# Designing a minibinder against Natranaeroarchaeum glutaredoxin

A methionine near the end of a helix marks this site on glutaredoxin from Natranaeroarchaeum. Around it lie a tyrosine, a glycine, two helical glutamates, a short strand and an arginine-bearing loop.

Target sequence: MSDPSITVYRLQACPFCERVIRTLDDLDLDYRSRFVEPMHSDRNVVKRVSGKRSVPALVDERTGVTMSESANIVEYLEGMYGGDT

Starting 94-residue minibinder: PSYQERIDELRRILETEETISPAYMKQLAIQYKELLDAIAEKYGISPKPAANMRDAANELIAKLENPKSKYSDRRGRIILSAMLDRLQDELDNQ

Predicted complex (target, then binder):
């Protein structure tokens, strides 16, 4: 048994976050969601793991990568986990 | 050159070169692996984290060698920069 190696820090009803989640689903990747409160100190946790308070933020324990900015995250996921065409 | 200088040179290339071909990006990823190995040996980075970082670099290299892969300059820069950030964190903790 293994826990997912990918964690996404996200908000409800966040289009940028949903783009990342859709990419993970399209790639058939397992992941853990961590919902953060908009006005809560949970944003400090995101800053600690990603260097910024912004969401979405991704932690990939398999590769050691952490990153923010949804467009960058999508490129990372597709590049590392995307199939050949 | 120091480890920090070698990291700085890779980052400079990733940030300032107008274009980076797949072959050049592969060369940069190999240089990253060499730097990772040197830092891990010098400072004793735990075997599993070091292996994970090396495996990620090898995966990038394999993608860059695959003619069917739809790799772009931007995608390669984003991925290698993220790996380099992780290596910088390891160096900073020494």
């Amino acid at each position: 048994m293994s826990d997912p190696s990918i964690t996404v820090y996200r908000l409800q009803a966040c289009p940028f976050c949903e783009r990342v989640i859709r990419t993970l689903d399209d790639l058939d990747l397992d992941y853990r969601s961590r919902f953060v409160e908009p006005m809560h100190s949970d944003r400090n946790v995101v800053k600690r793991v990603s260097g910024k308070r912004s969401v979405p933020a991704l932690v990939d324990e398999r590769t050691g990568v952490t990153m923010s900015e949804s467009a960058n995250i999508v490129e990372y996921l597709e590049g590392m986990y995307g199939g050949d065409t | 050159p120091s480890y920090q200088e070698r990291i700085d040179e890779l980052r400079r290339i990733l940030e300032t070169e107008e274009t980076i071909s797949p072959a050049y990006m592969k060369q940069l990823a190999i240089q990253y692996k060499e730097l990772l190995d040197a830092i891990a040996e010098k400072y004793g980075i735990s075997p599993k984290p070091a292996a994970n970082m090396r495996d990620a670099a090898n995966e990038l290299i394999a993608k860059l060698e695959n003619p069917k892969s739809k790799y772009s300059d931007r995608r390669g820069r984003i991925i290698l920069s993220a790996m380099l950030d992780r290596l910088q964190d390891e160096l900073d903790n020494q």

All structures and binding outcomes here are computed predictions, not measurements.

At the start, binder helix 3 lies against target Arg62, Thr63 and that methionine, Met80. Helix 4 covers the target helix from Asn72 to Met80 and reaches the strand. Each variant is made from, and compared with, the running best. Residues belong to the binder unless identified as the target's.

## Helices 3 and 4 at the interface

Problem: What follows from p.Tyr3Asp in helix 1, p.Gln31Glu in helix 2 and p.Asn52Tyr in helix 3?

Solution: The variant ranks far lower and cannot be placed reliably. Of the original residues, only Asn52 has a steady contact, with target Arg62. A bulky ring may fit poorly there, or the new acids may disturb the binder's fold.

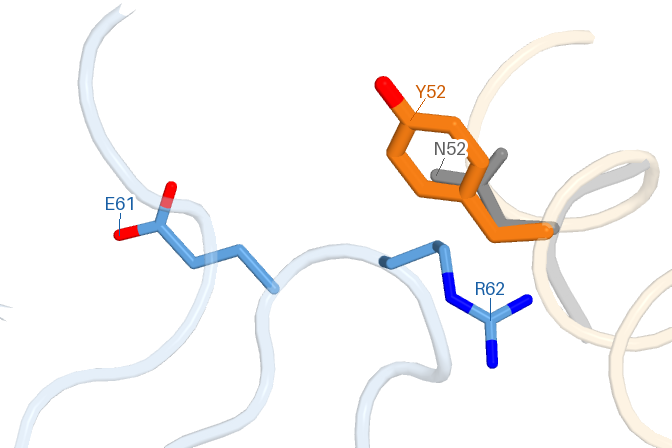
The p.Asn52Tyr replacement, old side chain gray and new orange, with target Glu61 and Arg62 in blue. The close-ups each come from a single predicted structure, whose polar contacts are dashed; the text goes by what most predictions agree on, which may be fewer bonds.

Problem: How do p.Ala56Leu in helix 3 and p.Ile79Val in helix 4 fare?

Solution: Computed binding goes down sharply. Leu56 keeps target Thr63 and adds Met80, but Val79 loses target Tyr76 and Gly79, retaining only Met80. Binder Met83 also leaves target Met80. Valine may underfill this patch while leucine crowds it.

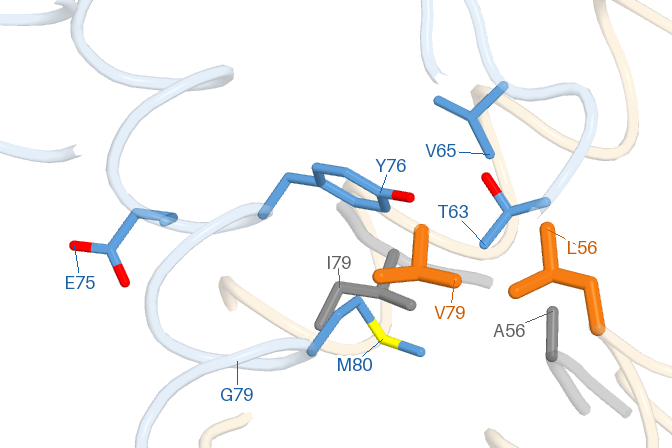
Replacements p.Ile79Val and p.Ala56Leu with target Thr63, Tyr76, Gly79 and Met80.

Problem: What do p.Tyr71His, p.Ile79Gln and p.Ala82Pro do to helix 4?

Solution: They are predicted to be highly deleterious, leaving no dependable pose. Ile79 had a nonpolar seat, Ala82 touched target Val65, and Tyr71 had no steady contact. Burying polar glutamine is probably costly, and proline tends to break helices.

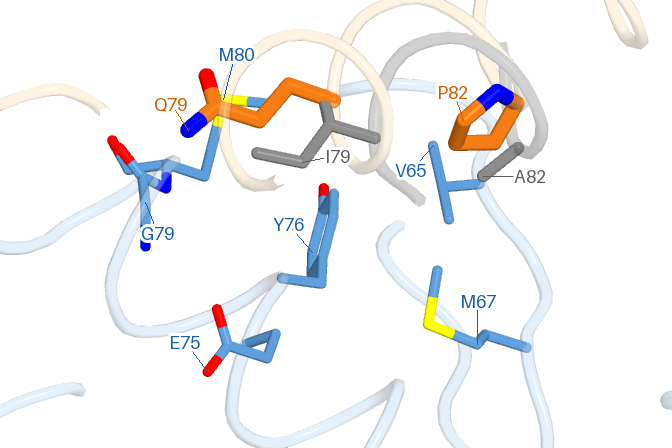
Replacements p.Ile79Gln and p.Ala82Pro with target Val65, Tyr76 and Met80.

Problem: Along the same helix, what comes of p.Ala82Phe with p.Arg86Asp?

Solution: The variant ranks lower, and the binder relocates. Ala82 and Arg86 rested on target Val65 and Gly64. Now Phe82 meets target Leu11, Cys14, Pro15, Phe16 and Val55, while Asp86 hydrogen-bonds to target Ser54. The strand may lack room for a ring.

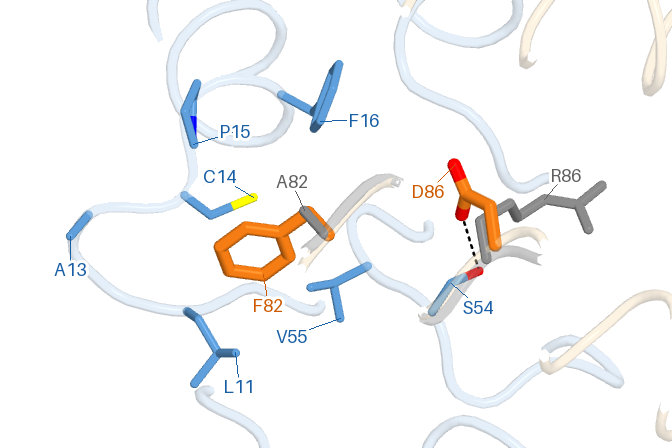
Replacements p.Ala82Phe and p.Arg86Asp with target Cys14, Pro15, Phe16 and Ser54.

## The connecting loop and its flanking helices

Problem: How does p.Asn52Glu fare alongside the loop replacements p.Asn66Leu and p.Lys68His?

Solution: The set is computed to be very unfavorable, and its placement is uncertain. Asn52 touched target Arg62, Asn66 hydrogen-bonded to target Asp84, and Lys68 grazed that aspartate. Leucine's side chain cannot hydrogen-bond and histidine is mostly uncharged, so the loop may complement the acid less well.

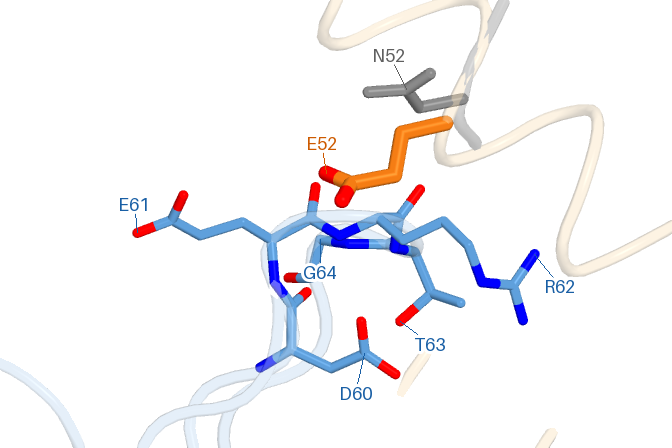
Replacement p.Asn52Glu with target Asp60, Glu61 and Arg62.

Problem: What about p.Lys63Ile in helix 3, p.Lys70Thr in the loop and p.Ile78Leu in helix 4?

Solution: Computed binding goes down, with a different pose. Position 63 loses its hydrogen bond to the target Gly82 backbone, and position 70 its faint touch on target Thr85. Position 78 trades target Asn72 and Glu75 for Ala13 and Pro15. Removing lysines may reduce attraction to the acidic original site.

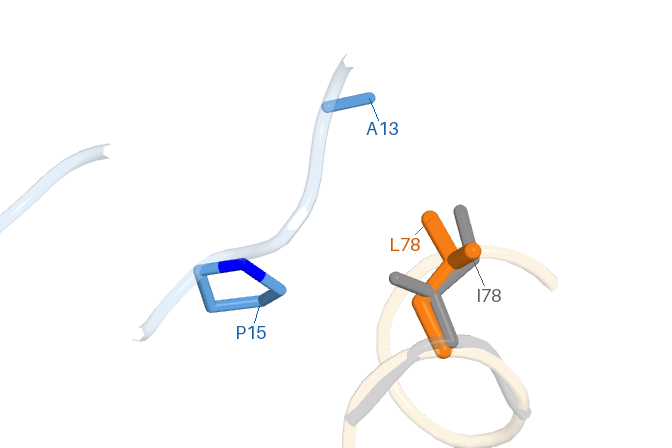
Replacement p.Ile78Leu with target Ala13 and Pro15.

Problem: What is the effect of p.Ser72Met and p.Asp89Thr, toward opposite ends of helix 4?

Solution: The variant ranks higher and becomes the running best, carrying both forward. Neither position holds a steady target contact before or after, although Lys63 gains a hydrogen bond to the target Gly79 backbone. The benefit may be indirect.

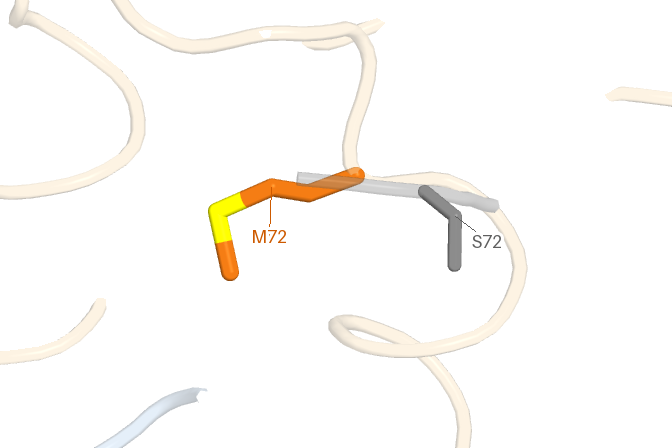
Replacement p.Ser72Met, with no target residue near enough to draw.

## The nonpolar center and its polar rim

Problem: How does p.Tyr32Ile in helix 2 combine with p.Asn52Asp and p.Ile79Val?

Solution: Together they are predicted to destabilize the complex greatly, and no reliable pose emerges. Asn52 touched target Arg62 and hydrogen-bonded to the target Glu61 backbone, a bond aspartate's side chain cannot donate. Valine again shortens position 79, while Tyr32, lacking steady target contact, may support the fold.

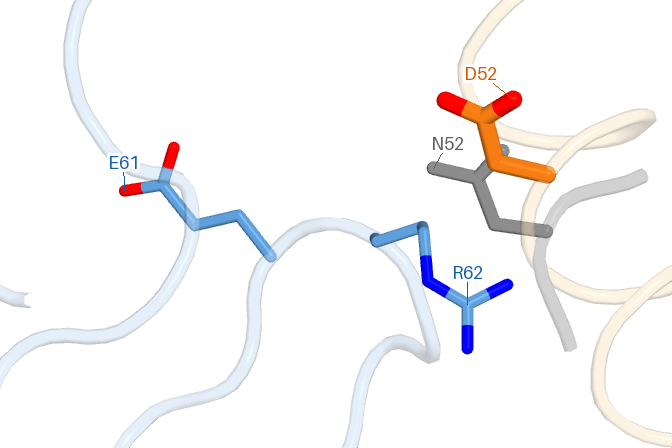
Replacement p.Asn52Asp with target Glu61 and Arg62.

Problem: What happens with p.Glu59Tyr in helix 3 and p.Arg75Ser in helix 4?

Solution: Computed binding goes down steeply, and the pose is unresolved. Glu59 formed a salt bridge with target Arg62, as did Arg75 with target Glu75. Neither newcomer is charged, suggesting that this pairing of opposite charges matters.

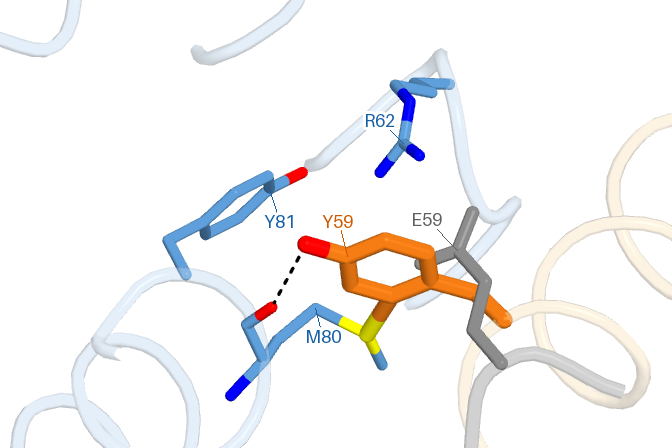
Replacement p.Glu59Tyr with target Arg62, Met80 and Tyr81.

Problem: How do the nonpolar replacements p.Ile78Val, p.Ile79Leu and p.Ala82Leu fare in helix 4?

Solution: The variant ranks far lower, with no trustworthy placement. The original side chains span the target helix and target Val65. Since all stay nonpolar, shape probably matters beyond hydrophobicity.

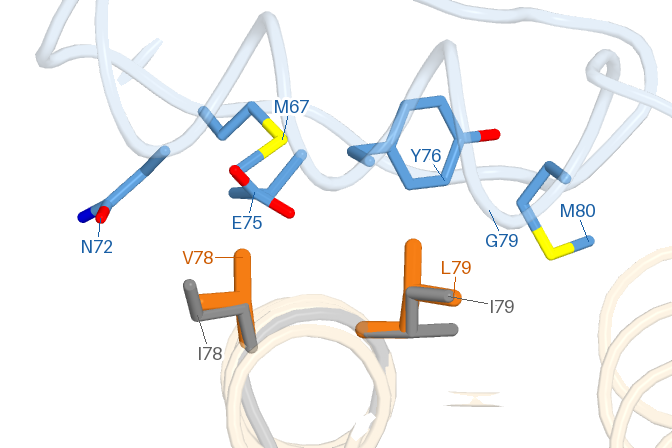
Replacements p.Ile79Leu and p.Ile78Val with target Asn72, Glu75, Tyr76 and Met80.

Problem: What results from p.Lys70Tyr in the loop and p.Arg86Leu in helix 4?

Solution: The pair is predicted to be strongly deleterious. Leu86 still rests on target Gly64 but loses arginine's hydrogen bond to its backbone. Position 70 shifts a glancing contact from target Thr85 to Asp84. Lost positive charge may also contribute.

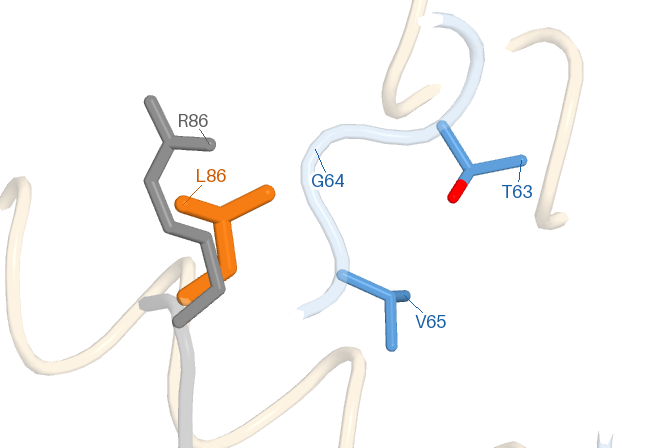
Replacement p.Arg86Leu with target Thr63, Gly64 and Val65.

Problem: Across helices 3 and 4, what do p.Glu59Trp, p.Lys63His and p.Arg75Lys bring?

Solution: They are computed to be highly unfavorable, leaving the pose in doubt. Tryptophan cannot form the salt bridge to target Arg62, and histidine may not reach the target Gly79 backbone as Lys63 did. Lys75 keeps a positive charge, but its own effect cannot be separated.

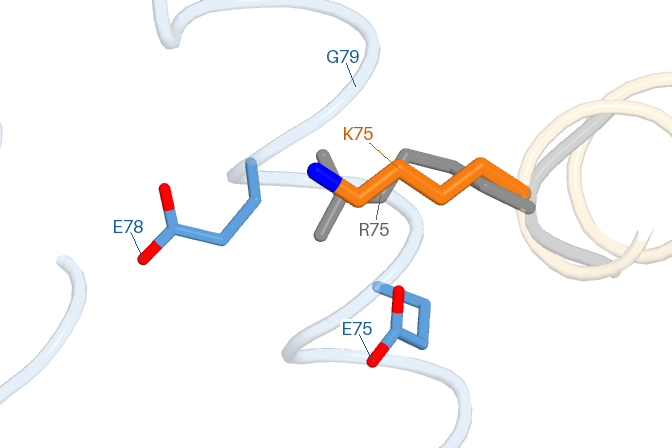
Replacement p.Arg75Lys with target Glu75, Glu78 and Gly79.

## The periphery of the interface

Problem: Where do p.Glu15Gln in helix 1, p.Pro49Arg in helix 3 and p.Asp73Leu in helix 4 lead?

Solution: Computed binding goes up, and all three join the running best. None of these positions steadily touches the target, before or after. Lys68 settles against target Asp84, while Asn52 and Lys63 lose their hydrogen bonds to target Glu61 and Gly79. These contacts do not explain the gain, though a less negative binder may suit this acidic target.

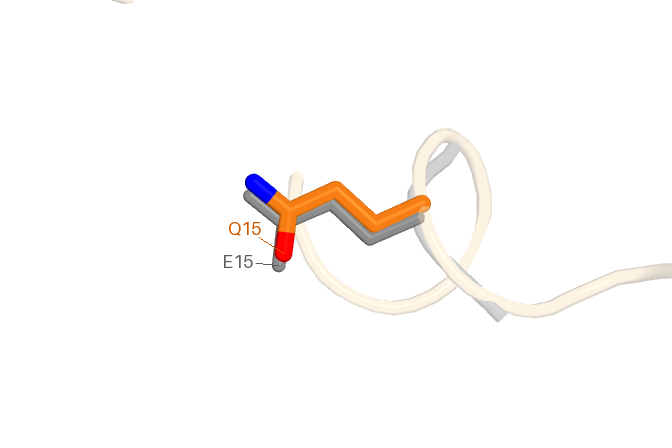
Replacement p.Glu15Gln, with no target residue close enough to show.

Problem: How do p.Asn52Glu and p.Ala62Ser in helix 3 fare with p.Arg86Gln?

Solution: This variant ranks far lower. Position 52 still skims target Glu61, Arg62 and Thr63, position 62 still lacks steady contact, and Gln86 keeps target Gly64. The contacts offer no explanation, but the shift toward negative charge might.

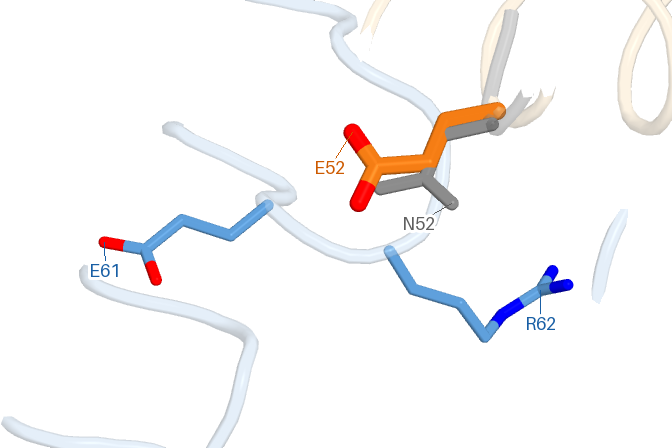
Replacement p.Asn52Glu with target Glu61 and Arg62.

## Helix 4 along the target helix and strand

Problem: What follows from p.Lys68Tyr in the loop with p.Arg74Gln and p.Ile79Phe in helix 4?

Solution: They are predicted to destabilize the complex severely, with no credible pose. In the running best, Lys68 touches target Asp84 and Arg74 forms a salt bridge with target Glu75. Both positive charges disappear, and phenylalanine may overfill the space Ile79 occupies.

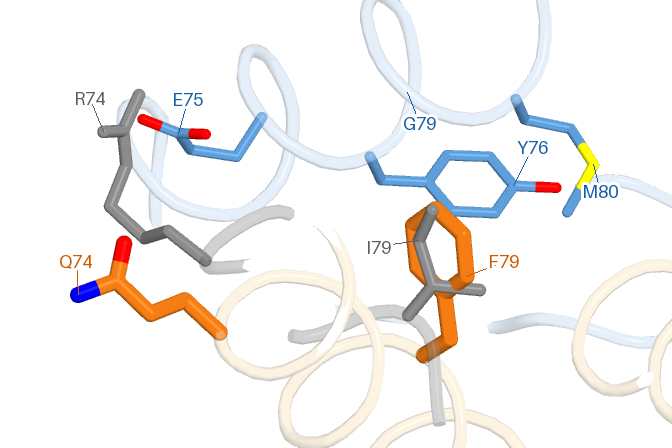
Replacements p.Ile79Phe and p.Arg74Gln with target Glu75, Tyr76, Gly79 and Met80.

Problem: What do the neighboring replacements p.Arg74Lys and p.Arg75Gln do?

Solution: Computed binding goes down sharply. Lys74 preserves the salt bridge to target Glu75, whereas Gln75 exchanges its own for a hydrogen bond and loses target Glu78. Elsewhere, Lys68 leaves target Asp84 and Asn52 regains its bond to target Glu61. Losing the charge and reach of Arg75 is a plausible cause.

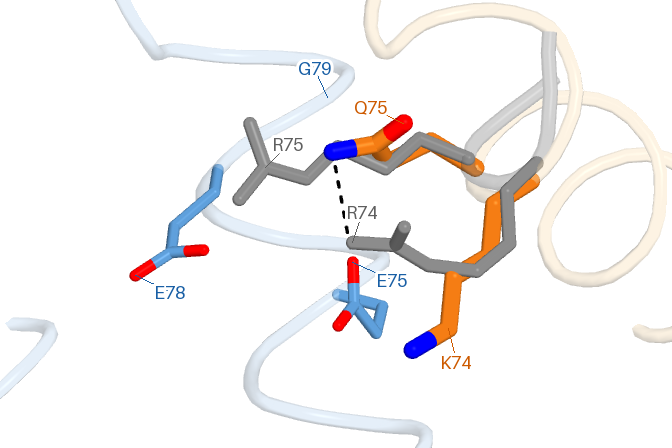
Replacements p.Arg75Gln and p.Arg74Lys with target Glu75, Glu78 and Gly79.

Problem: How does p.Asn52Asp fare when paired with p.Ile78Val?

Solution: The pair is predicted to be deleterious. Asp52 still brushes the target loop and Val78 retains target Asn72 and Glu75, so the contacts leave the cause open. Repulsion from target Glu61 or looser packing could contribute.

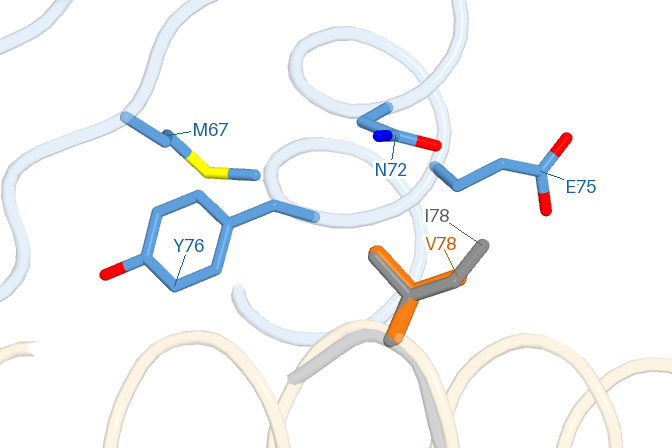
Replacement p.Ile78Val with target Met67, Asn72, Glu75 and Tyr76.

Problem: What comes of p.Met72Asp, p.Ala82Tyr and p.Arg86Met in helix 4?

Solution: The variant ranks far lower and has no reliable placement. In the running best, Met72 now touches target Gly79, Ala82 meets target Val65 and Met67, and Arg86 rests on target Gly64. Tyrosine may crowd the strand, while the other replacements make the binder more negative.

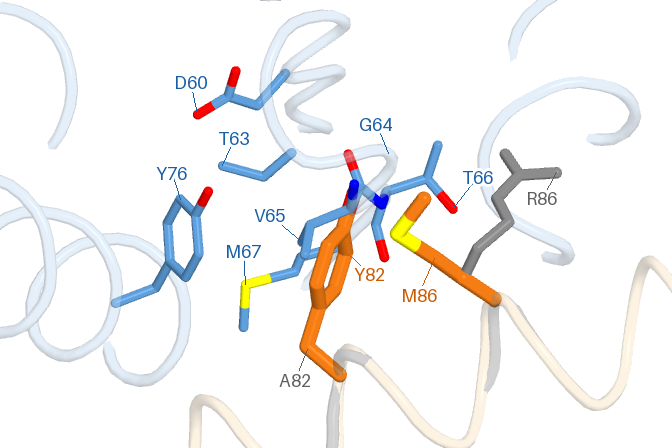
Replacements p.Ala82Tyr and p.Arg86Met with target Gly64, Val65 and Met67.

## The whole interface

The best design carries p.Glu15Gln, p.Pro49Arg, p.Ser72Met, p.Asp73Leu and p.Asp89Thr. It ranks far higher than the start, with a confidently predicted interface.

Final sequence: PSYQERIDELRRILQTEETISPAYMKQLAIQYKELLDAIAEKYGISPKRAANMRDAANELIAKLENPKSKYMLRRGRIILSAMLDRLQTELDNQ

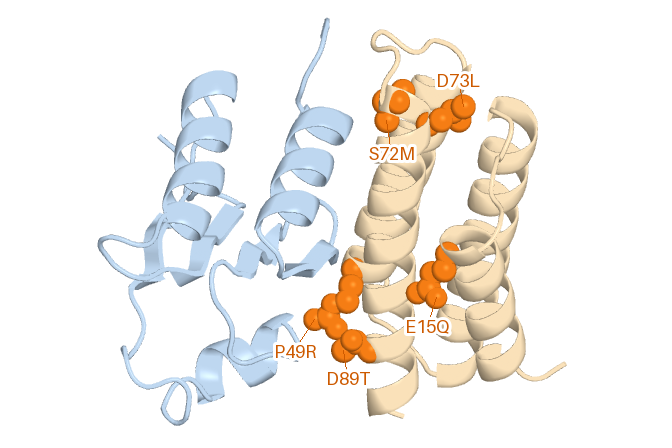
The final complex, target pale blue and binder pale orange, with side chains that differ from the start as orange spheres.

Because replacements always come in groups, preferences at single positions are inferences. The predictions favor a closely fitted nonpolar center: Ile79 against target Tyr76, Gly79 and Met80, with binder Met83 alongside and Ile78 over target Asn72 and Glu75. Small side chains appear to suit the flanks, where Ala56 meets target Thr63 and Ala82 meets target Val65 and Met67.

At the rim, they favor acidic Glu59 opposite target Arg62, and basic Arg74 and Arg75 opposite target Glu75. Long basic side chains also persist as Lys63 at the target Met80 backbone, Lys68 by target Asp84 and Arg86 on target Gly64, while nonpolar Met72 covers target Gly79.

The predictions disfavor resizing the central isoleucines, bulk or proline at position 82, acids at position 52 and removal of rim charges. They favor keeping the established contacts while reducing negative charge outside them, a feature both gains share.